The target is a DUF1697 domain-containing protein from Fulvivirga. Its binding site spans loops, strands and helices, and mixes hydrophobic and polar side chains with several lysines and arginines.

Target sequence: MKHVCLLRGVNVSGSNKIKMAELREALESEVDLNNIQTYIQSGNIILDSELNKNEVSIKVHQCIKKSFGFDMPVLTLSQDELKAIKSANPYSDSDIKKQYFVFLFSIPEEEQIKKMNALSYPNEEFTITDSVVYYHPKEGYGKAKLSNNAFENKLKVRATARNLNTLETLIKLAQ

The starting design, a 64-residue minibinder: QLSENFDDDFYAFMREQGISEAEADRMLDGGYFMFMYDDYKNMTKEEFESDLADILENIREEQQ

All structures and outcomes here are computed, from models evaluated at the interface, and none is measured. Each candidate is made from the best design so far, called the parent, and compared with it. Mutations are always in the binder.

## Candidate 1: F6→I/M43→L

With F6→I/M43→L, predicted binding is essentially unchanged. In helix 1, F6 only grazes target G142, whereas I6 packs against it and forms a backbone hydrogen bond. Loop residue 43 gives up a faint contact with target S13. Binder K41 gains a hydrogen bond to the backbone of target A144, but binder D38 leaves target S147 and N149. These gains and losses may cancel, and the parent stays.

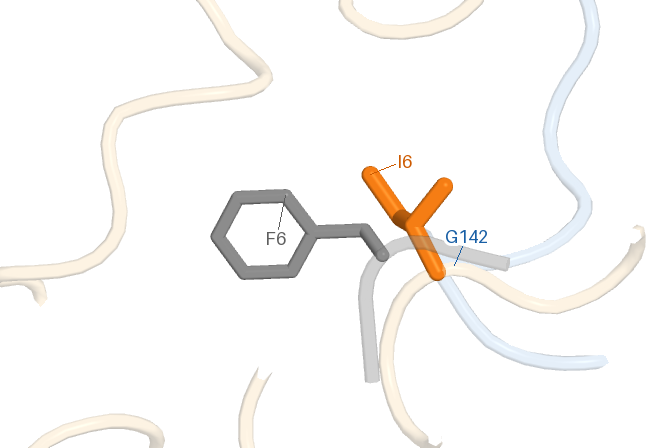
F6→I beside target G142, with the old side chain in gray, the new one in orange and target residues in blue. Throughout, dashed lines are the polar contacts of just the one model drawn; the text follows the consensus of the predictions, so the two can differ.

## Candidate 2: Y32→K

Y32→K is less likely to bind, by the model. In helix 3, Y32 packs on target I40, and its backbone hydrogen-bonds to target Q41. The lysine variant cannot be placed reliably, so its contacts are unknown. A flexible, positively charged side chain is plausibly a poor partner for isoleucine, and the mutation is dropped.

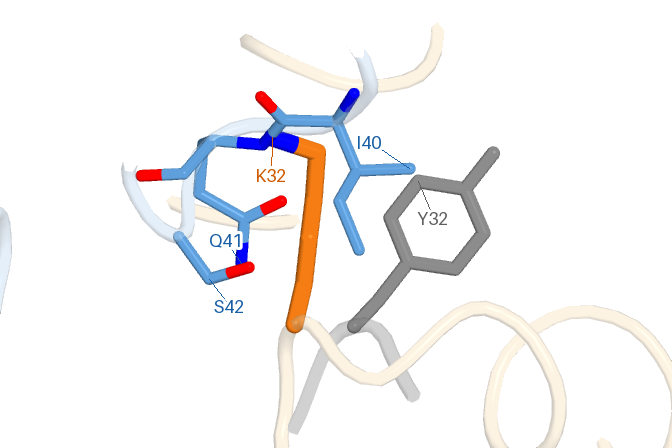
Y32→K, laid onto the parent's pose, near target I40, Q41 and S42.

## Candidate 3: M43→S/E62→V

M43→S/E62→V scores about level with the parent, which is retained. Serine loses the marginal contact between position 43 and target S13. In helix 4, E62 packs on target M20 and forms a salt bridge with target R24, while valine just brushes M20. That salt bridge appears dispensable, at least in this pairing.

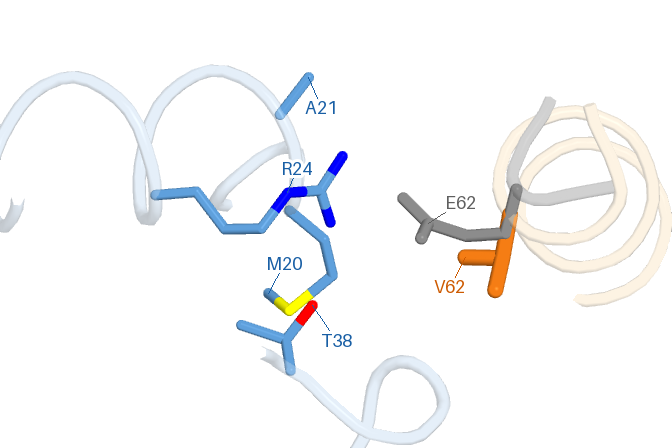
E62→V near target M20, A21 and R24.

## Candidate 4: N58→D

Predicted binding is improved by N58→D. The asparagine, in helix 4, makes only slight contact with target Q41. Aspartate is nearly the same size but negatively charged, and it forms a salt bridge with target K19. Matching the target's charge without adding bulk probably explains the gain. This candidate becomes the parent.

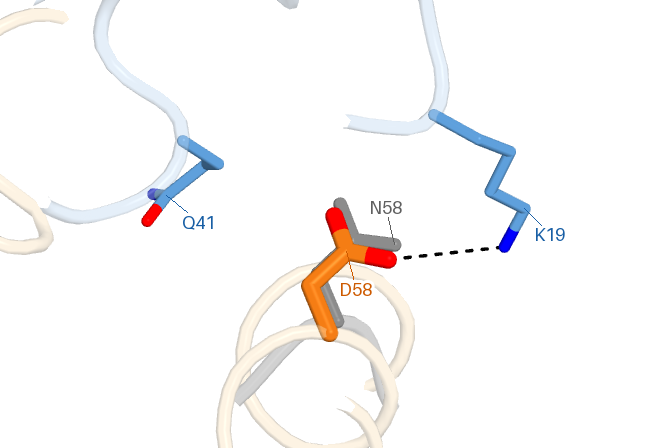
N58→D with target K19 and Q41.

## Candidate 5: M34→E

M34→E is expected to be a weaker binder. From helix 3, M34 packs among target Y100, Y141, A161, R162 and N163. Glutamate leaves the model without a trustworthy pose. Despite the nearby arginine, stripping water from a carboxylate to set it against aromatic rings is likely to be costly. M34 stays.

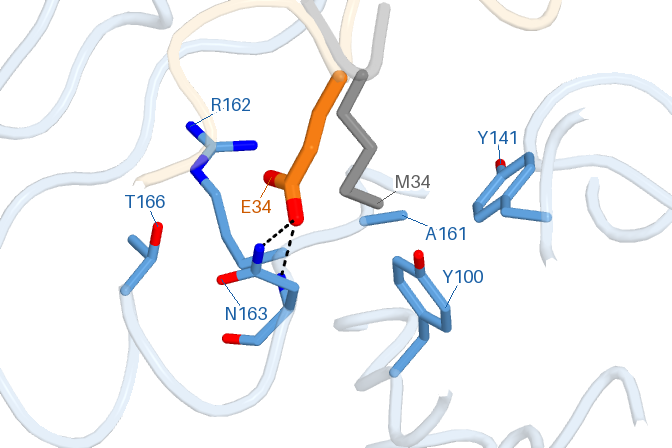
M34→E among target Y100, Y141, A161, R162 and N163.

## Candidate 6: G31→L/D58→Y

The pair G31→L/D58→Y scores far below the parent. G31 sits in a loop, lightly touching target I40 and N163, and D58 holds the salt bridge to target K19. No dependable pose emerges for the variant. Leucine may crowd a turn that suits glycine, and tyrosine removes a useful charge, but the two effects cannot be separated. Neither mutation is kept.

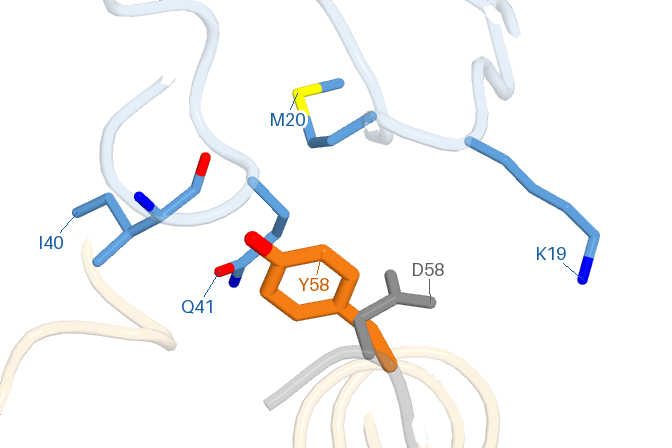
D58→Y near target K19, M20, I40 and Q41.

## Candidate 7: D38→K

By the model, D38→K is much less likely to bind. D38, in helix 3, hydrogen-bonds to target S147 and the backbone of target N149, and also packs on N149. The variant's placement is uncertain. Lysine is longer, oppositely charged and unable to accept hydrogen bonds through its side chain, which probably makes it a poor fit for this polar patch. The parent stands.

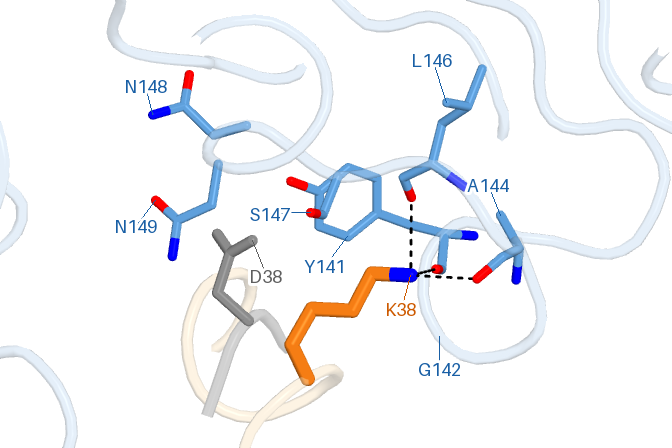
D38→K near target Y141, S147, N148 and N149.

## Candidate 8: D29→E/E62→Q

Predicted binding is reduced with D29→E/E62→Q. In helix 2, E29 preserves the aspartate's packing and salt bridge with target K97 and its backbone hydrogen bond to target N163. Q62 loses the salt bridge to target R24 and packs on target I40 instead. Candidate 3 gave up that bridge at no evident cost, so the contacts do not readily explain the decline. Both mutations are discarded.

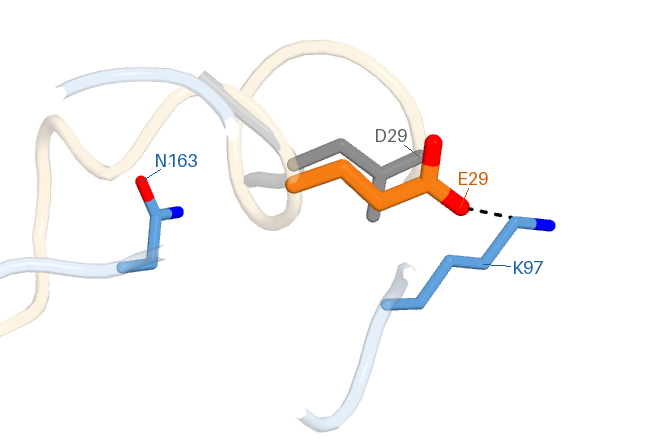
D29→E with target K97 and N163.

## Candidate 9: F6→S

F6→S is expected to be a much weaker binder, and it is set aside. F6 scarcely reaches target G142, yet the serine variant has no convincing pose. Since isoleucine was tolerated in candidate 1, this position may need hydrophobic bulk, perhaps to support the binder's own fold.

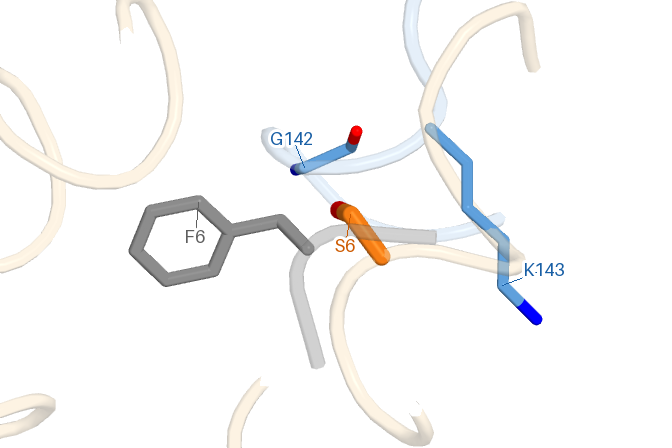
F6→S, laid onto the parent's pose, beside target G142 and K143.

## Candidate 10: Y32→R

Y32→R scores below the parent. Arginine still packs on target I40 and hydrogen-bonds to target Q41. Elsewhere, binder D51 gains a salt bridge with target K17, and binder E62 trades its bridge to target R24 for a hydrogen bond to Q41. These contacts offer no clear cause, but together with the lysine result they suggest that positive charge is unwelcome here. Y32 remains.

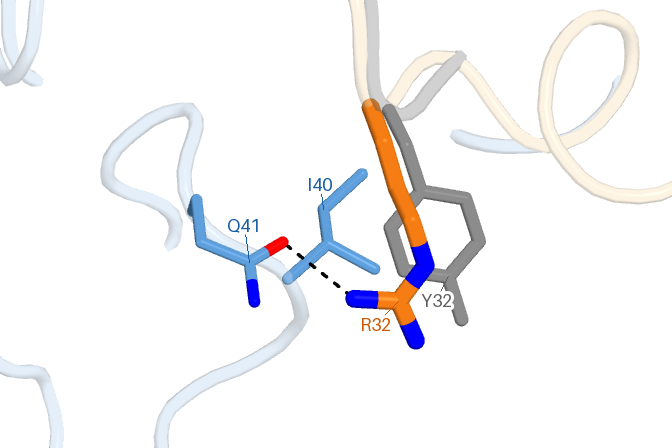
Y32→R with target I40 and Q41.

## Candidate 11: D51→T

The model finds D51→T more likely to bind. D51, in helix 4, packs on target S13, and threonine touches that residue only lightly. No new contact accounts for the gain, although a neutral side chain may be cheaper to shield from water beside this loop. T51 is carried forward.

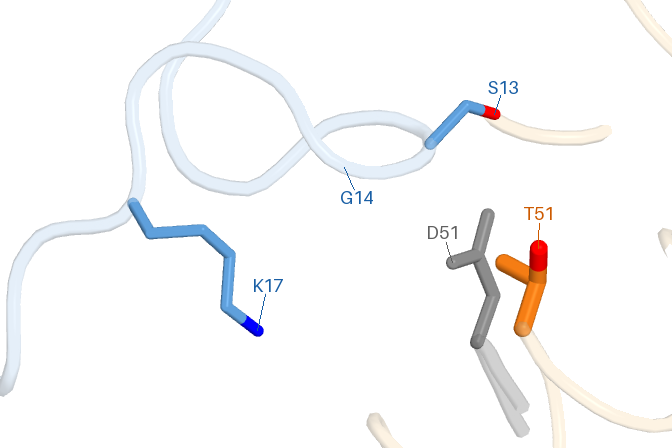
D51→T near target S13, G14 and K17.

## Candidate 12: Y32→F/Y37→H

For Y32→F/Y37→H, predicted binding is reduced. F32 packs on target S42 in place of I40. Further along helix 3, H37 keeps the tyrosine's contact with target Y141 but not with G142. The whole binder shifts: its D7 reaches target G142 and its D25 pairs with target K97, while its D29 loses both K97 and N163. The new arrangement seems a poorer fit, though either mutation could be responsible. The parent is unchanged.

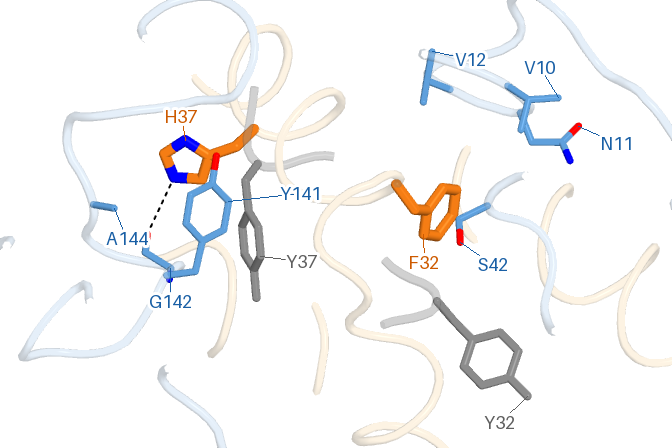
Y32→F/Y37→H with target S42, Y141, G142 and nearby residues.

## Candidate 13: G30→I/D54→F

G30→I/D54→F scores far above the parent and replaces it. In helix 2, the backbone hydrogen bond from position 30 moves from target T166 to N165. In helix 4, D54 has little contact with target K17, whereas F54 packs across K17, I18 and K19. Lysine stems are hydrophobic, so a ring can lie on them while their charged tips stay free.

Binder T51 also packs on target K17, and binder E57 pairs with target K19, although binder D58 loses a salt bridge to K17. Binder D38 exchanges its hydrogen bonds to target S147 and N149 for one to Y141. The new packing is an attractive explanation, but neither mutation is tested alone.

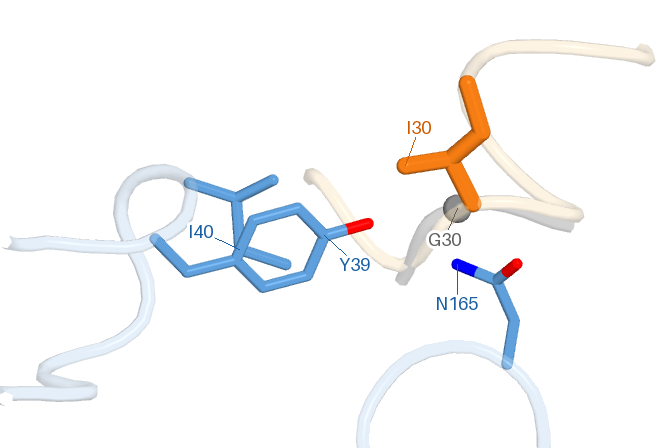
G30→I near target Y39, I40 and N165.

## Candidate 14: Y32→I/M34→T

Y32→I/M34→T is expected to be a stronger binder. I32 keeps the packing on target I40 but lets go of Q41. T34 still meets target Y100 and Y141, without methionine's reach to A161, R162 and N163. Binder I30 now packs on target I40 as well, and binder D29 takes over its backbone hydrogen bond to target N165. Binder D58 gains target M20, while binder F35 and T51 leave target S42 and K17, respectively. The smaller side chains may together let the binder seat better, and both pass into the new parent.

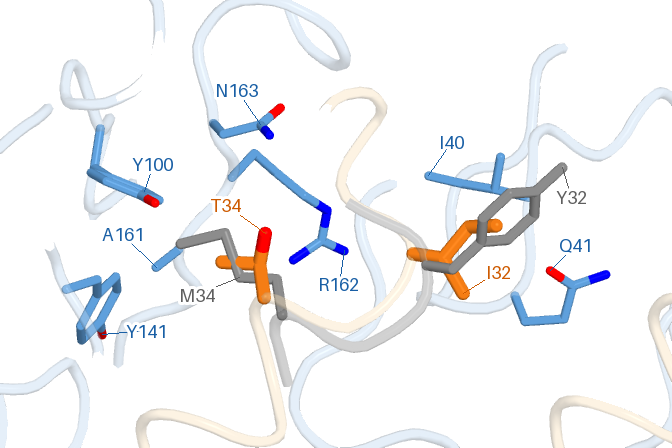
Y32→I/M34→T with target I40, Q41, Y100 and Y141.

## Candidate 15: M36→T/Y37→Q

Predicted binding is reduced for M36→T/Y37→Q, so it is not adopted. M36, in helix 3, has no persistent target contact, but T36 packs on target Y141 and S147. Q37 only skims target Y141, G142 and A144, where tyrosine packed on the first two. Binder G31, S50 and T51 gain contacts, while binder T34, F35 and D38 lose theirs with target Y100, N11 and Y141, respectively. Helix 3 appears less well seated.

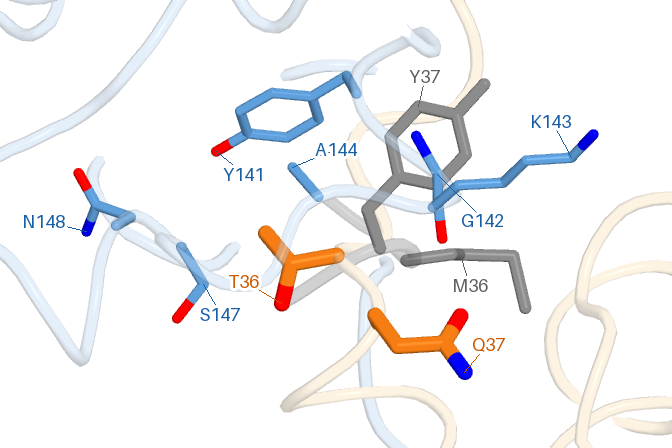
M36→T/Y37→Q, with the parent laid onto the new pose, near target Y141, G142, A144 and S147.

## Candidate 16: M36→T

On its own, M36→T scores far below the parent and is dropped. T36 packs on target N148, binder G31 hydrogen-bonds through its backbone to target S42, and binder T51 meets target V12 and K17. However, binder T34, F35 and Y37 come away from target Y100, N11 and Y141, respectively. Methionine may brace helix 3 within the binder in a way that the short, branched threonine cannot.

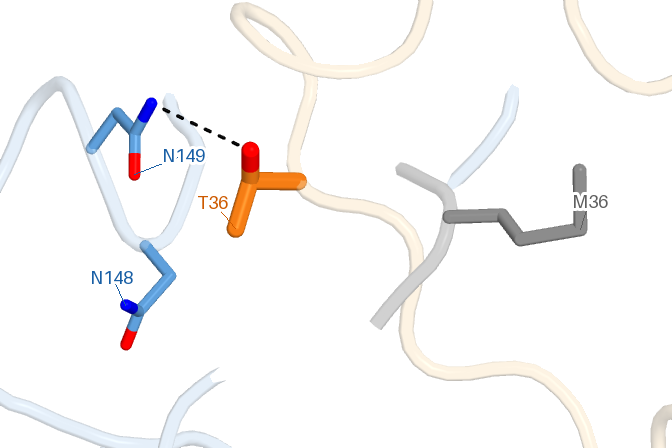
M36→T, with the parent laid onto the new pose, beside target N148 and N149.

## Candidate 17: E21→K/M36→T

E21→K/M36→T is less likely to bind, by the model. Position 21, in helix 2, makes no lasting target contact as either residue. T36 now packs on target S147, and the other gains and losses repeat those of candidate 16. The decline is smaller than with M36→T alone, which the contacts do not explain. The parent is kept.

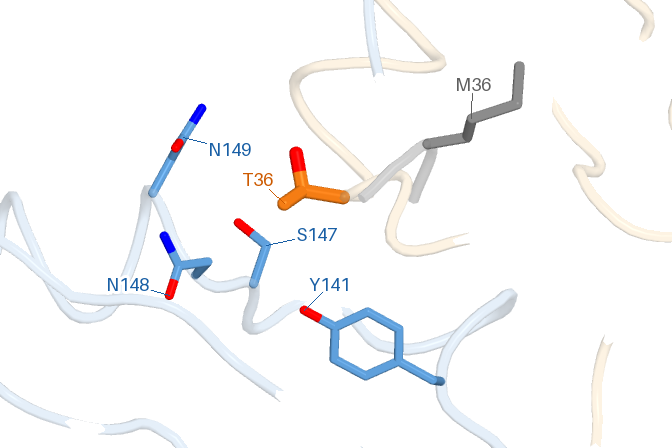
M36→T, with the parent laid onto the new pose, near target Y141, S147, N148 and N149.

## The final design

The best design is candidate 14, which carries G30→I/Y32→I/M34→T/D51→T/D54→F/N58→D. It scores far above the starting design, and its interface is predicted with confidence.

Final sequence: QLSENFDDDFYAFMREQGISEAEADRMLDIGIFTFMYDDYKNMTKEEFESTLAFILEDIREEQQ

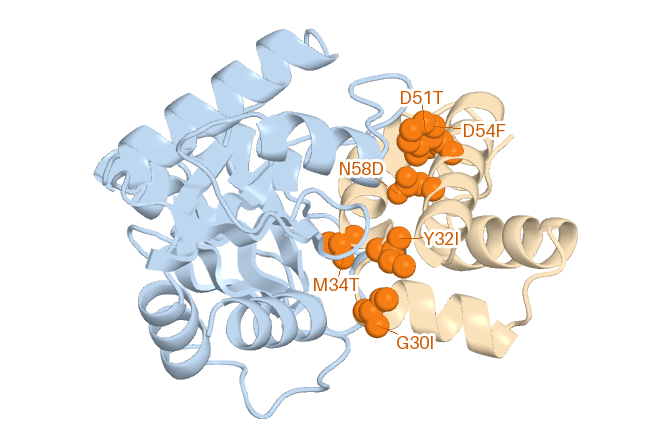
The final complex, with the target in pale blue, the binder in pale orange and side chains that differ from the start as orange spheres.

## What the target favors

The predictions favor hydrophobic packing bordered by acidic side chains. Binder I30 and I32 cover target I40, and binder F54 lies across target K17, I18 and K19. Along helix 3, an uncharged residue at 34 and a tyrosine at 37 meet the target's Y100 and Y141 surface, F35 packs on target N11 and V12, and D38 hydrogen-bonds to target Y141 and N148. The support for I30, I32, T34 and F54 comes from paired mutations, so their individual contributions remain uncertain.

At the margins, binder D29 pairs with target K97, and binder E57 and E61 pair with target K19. Aspartate is favored at 58, beside target K19, M20 and Q41, and threonine is preferred to aspartate at 51. The salt bridge from binder E62 to target R24 looks less important.

The predictions disfavor positive charge at binder positions 32 and 38, glutamate at 34, and large side chains introduced together at 31 and 58. They also argue against small polar replacements for F6 and M36, which appear to matter despite having little direct contact with the target.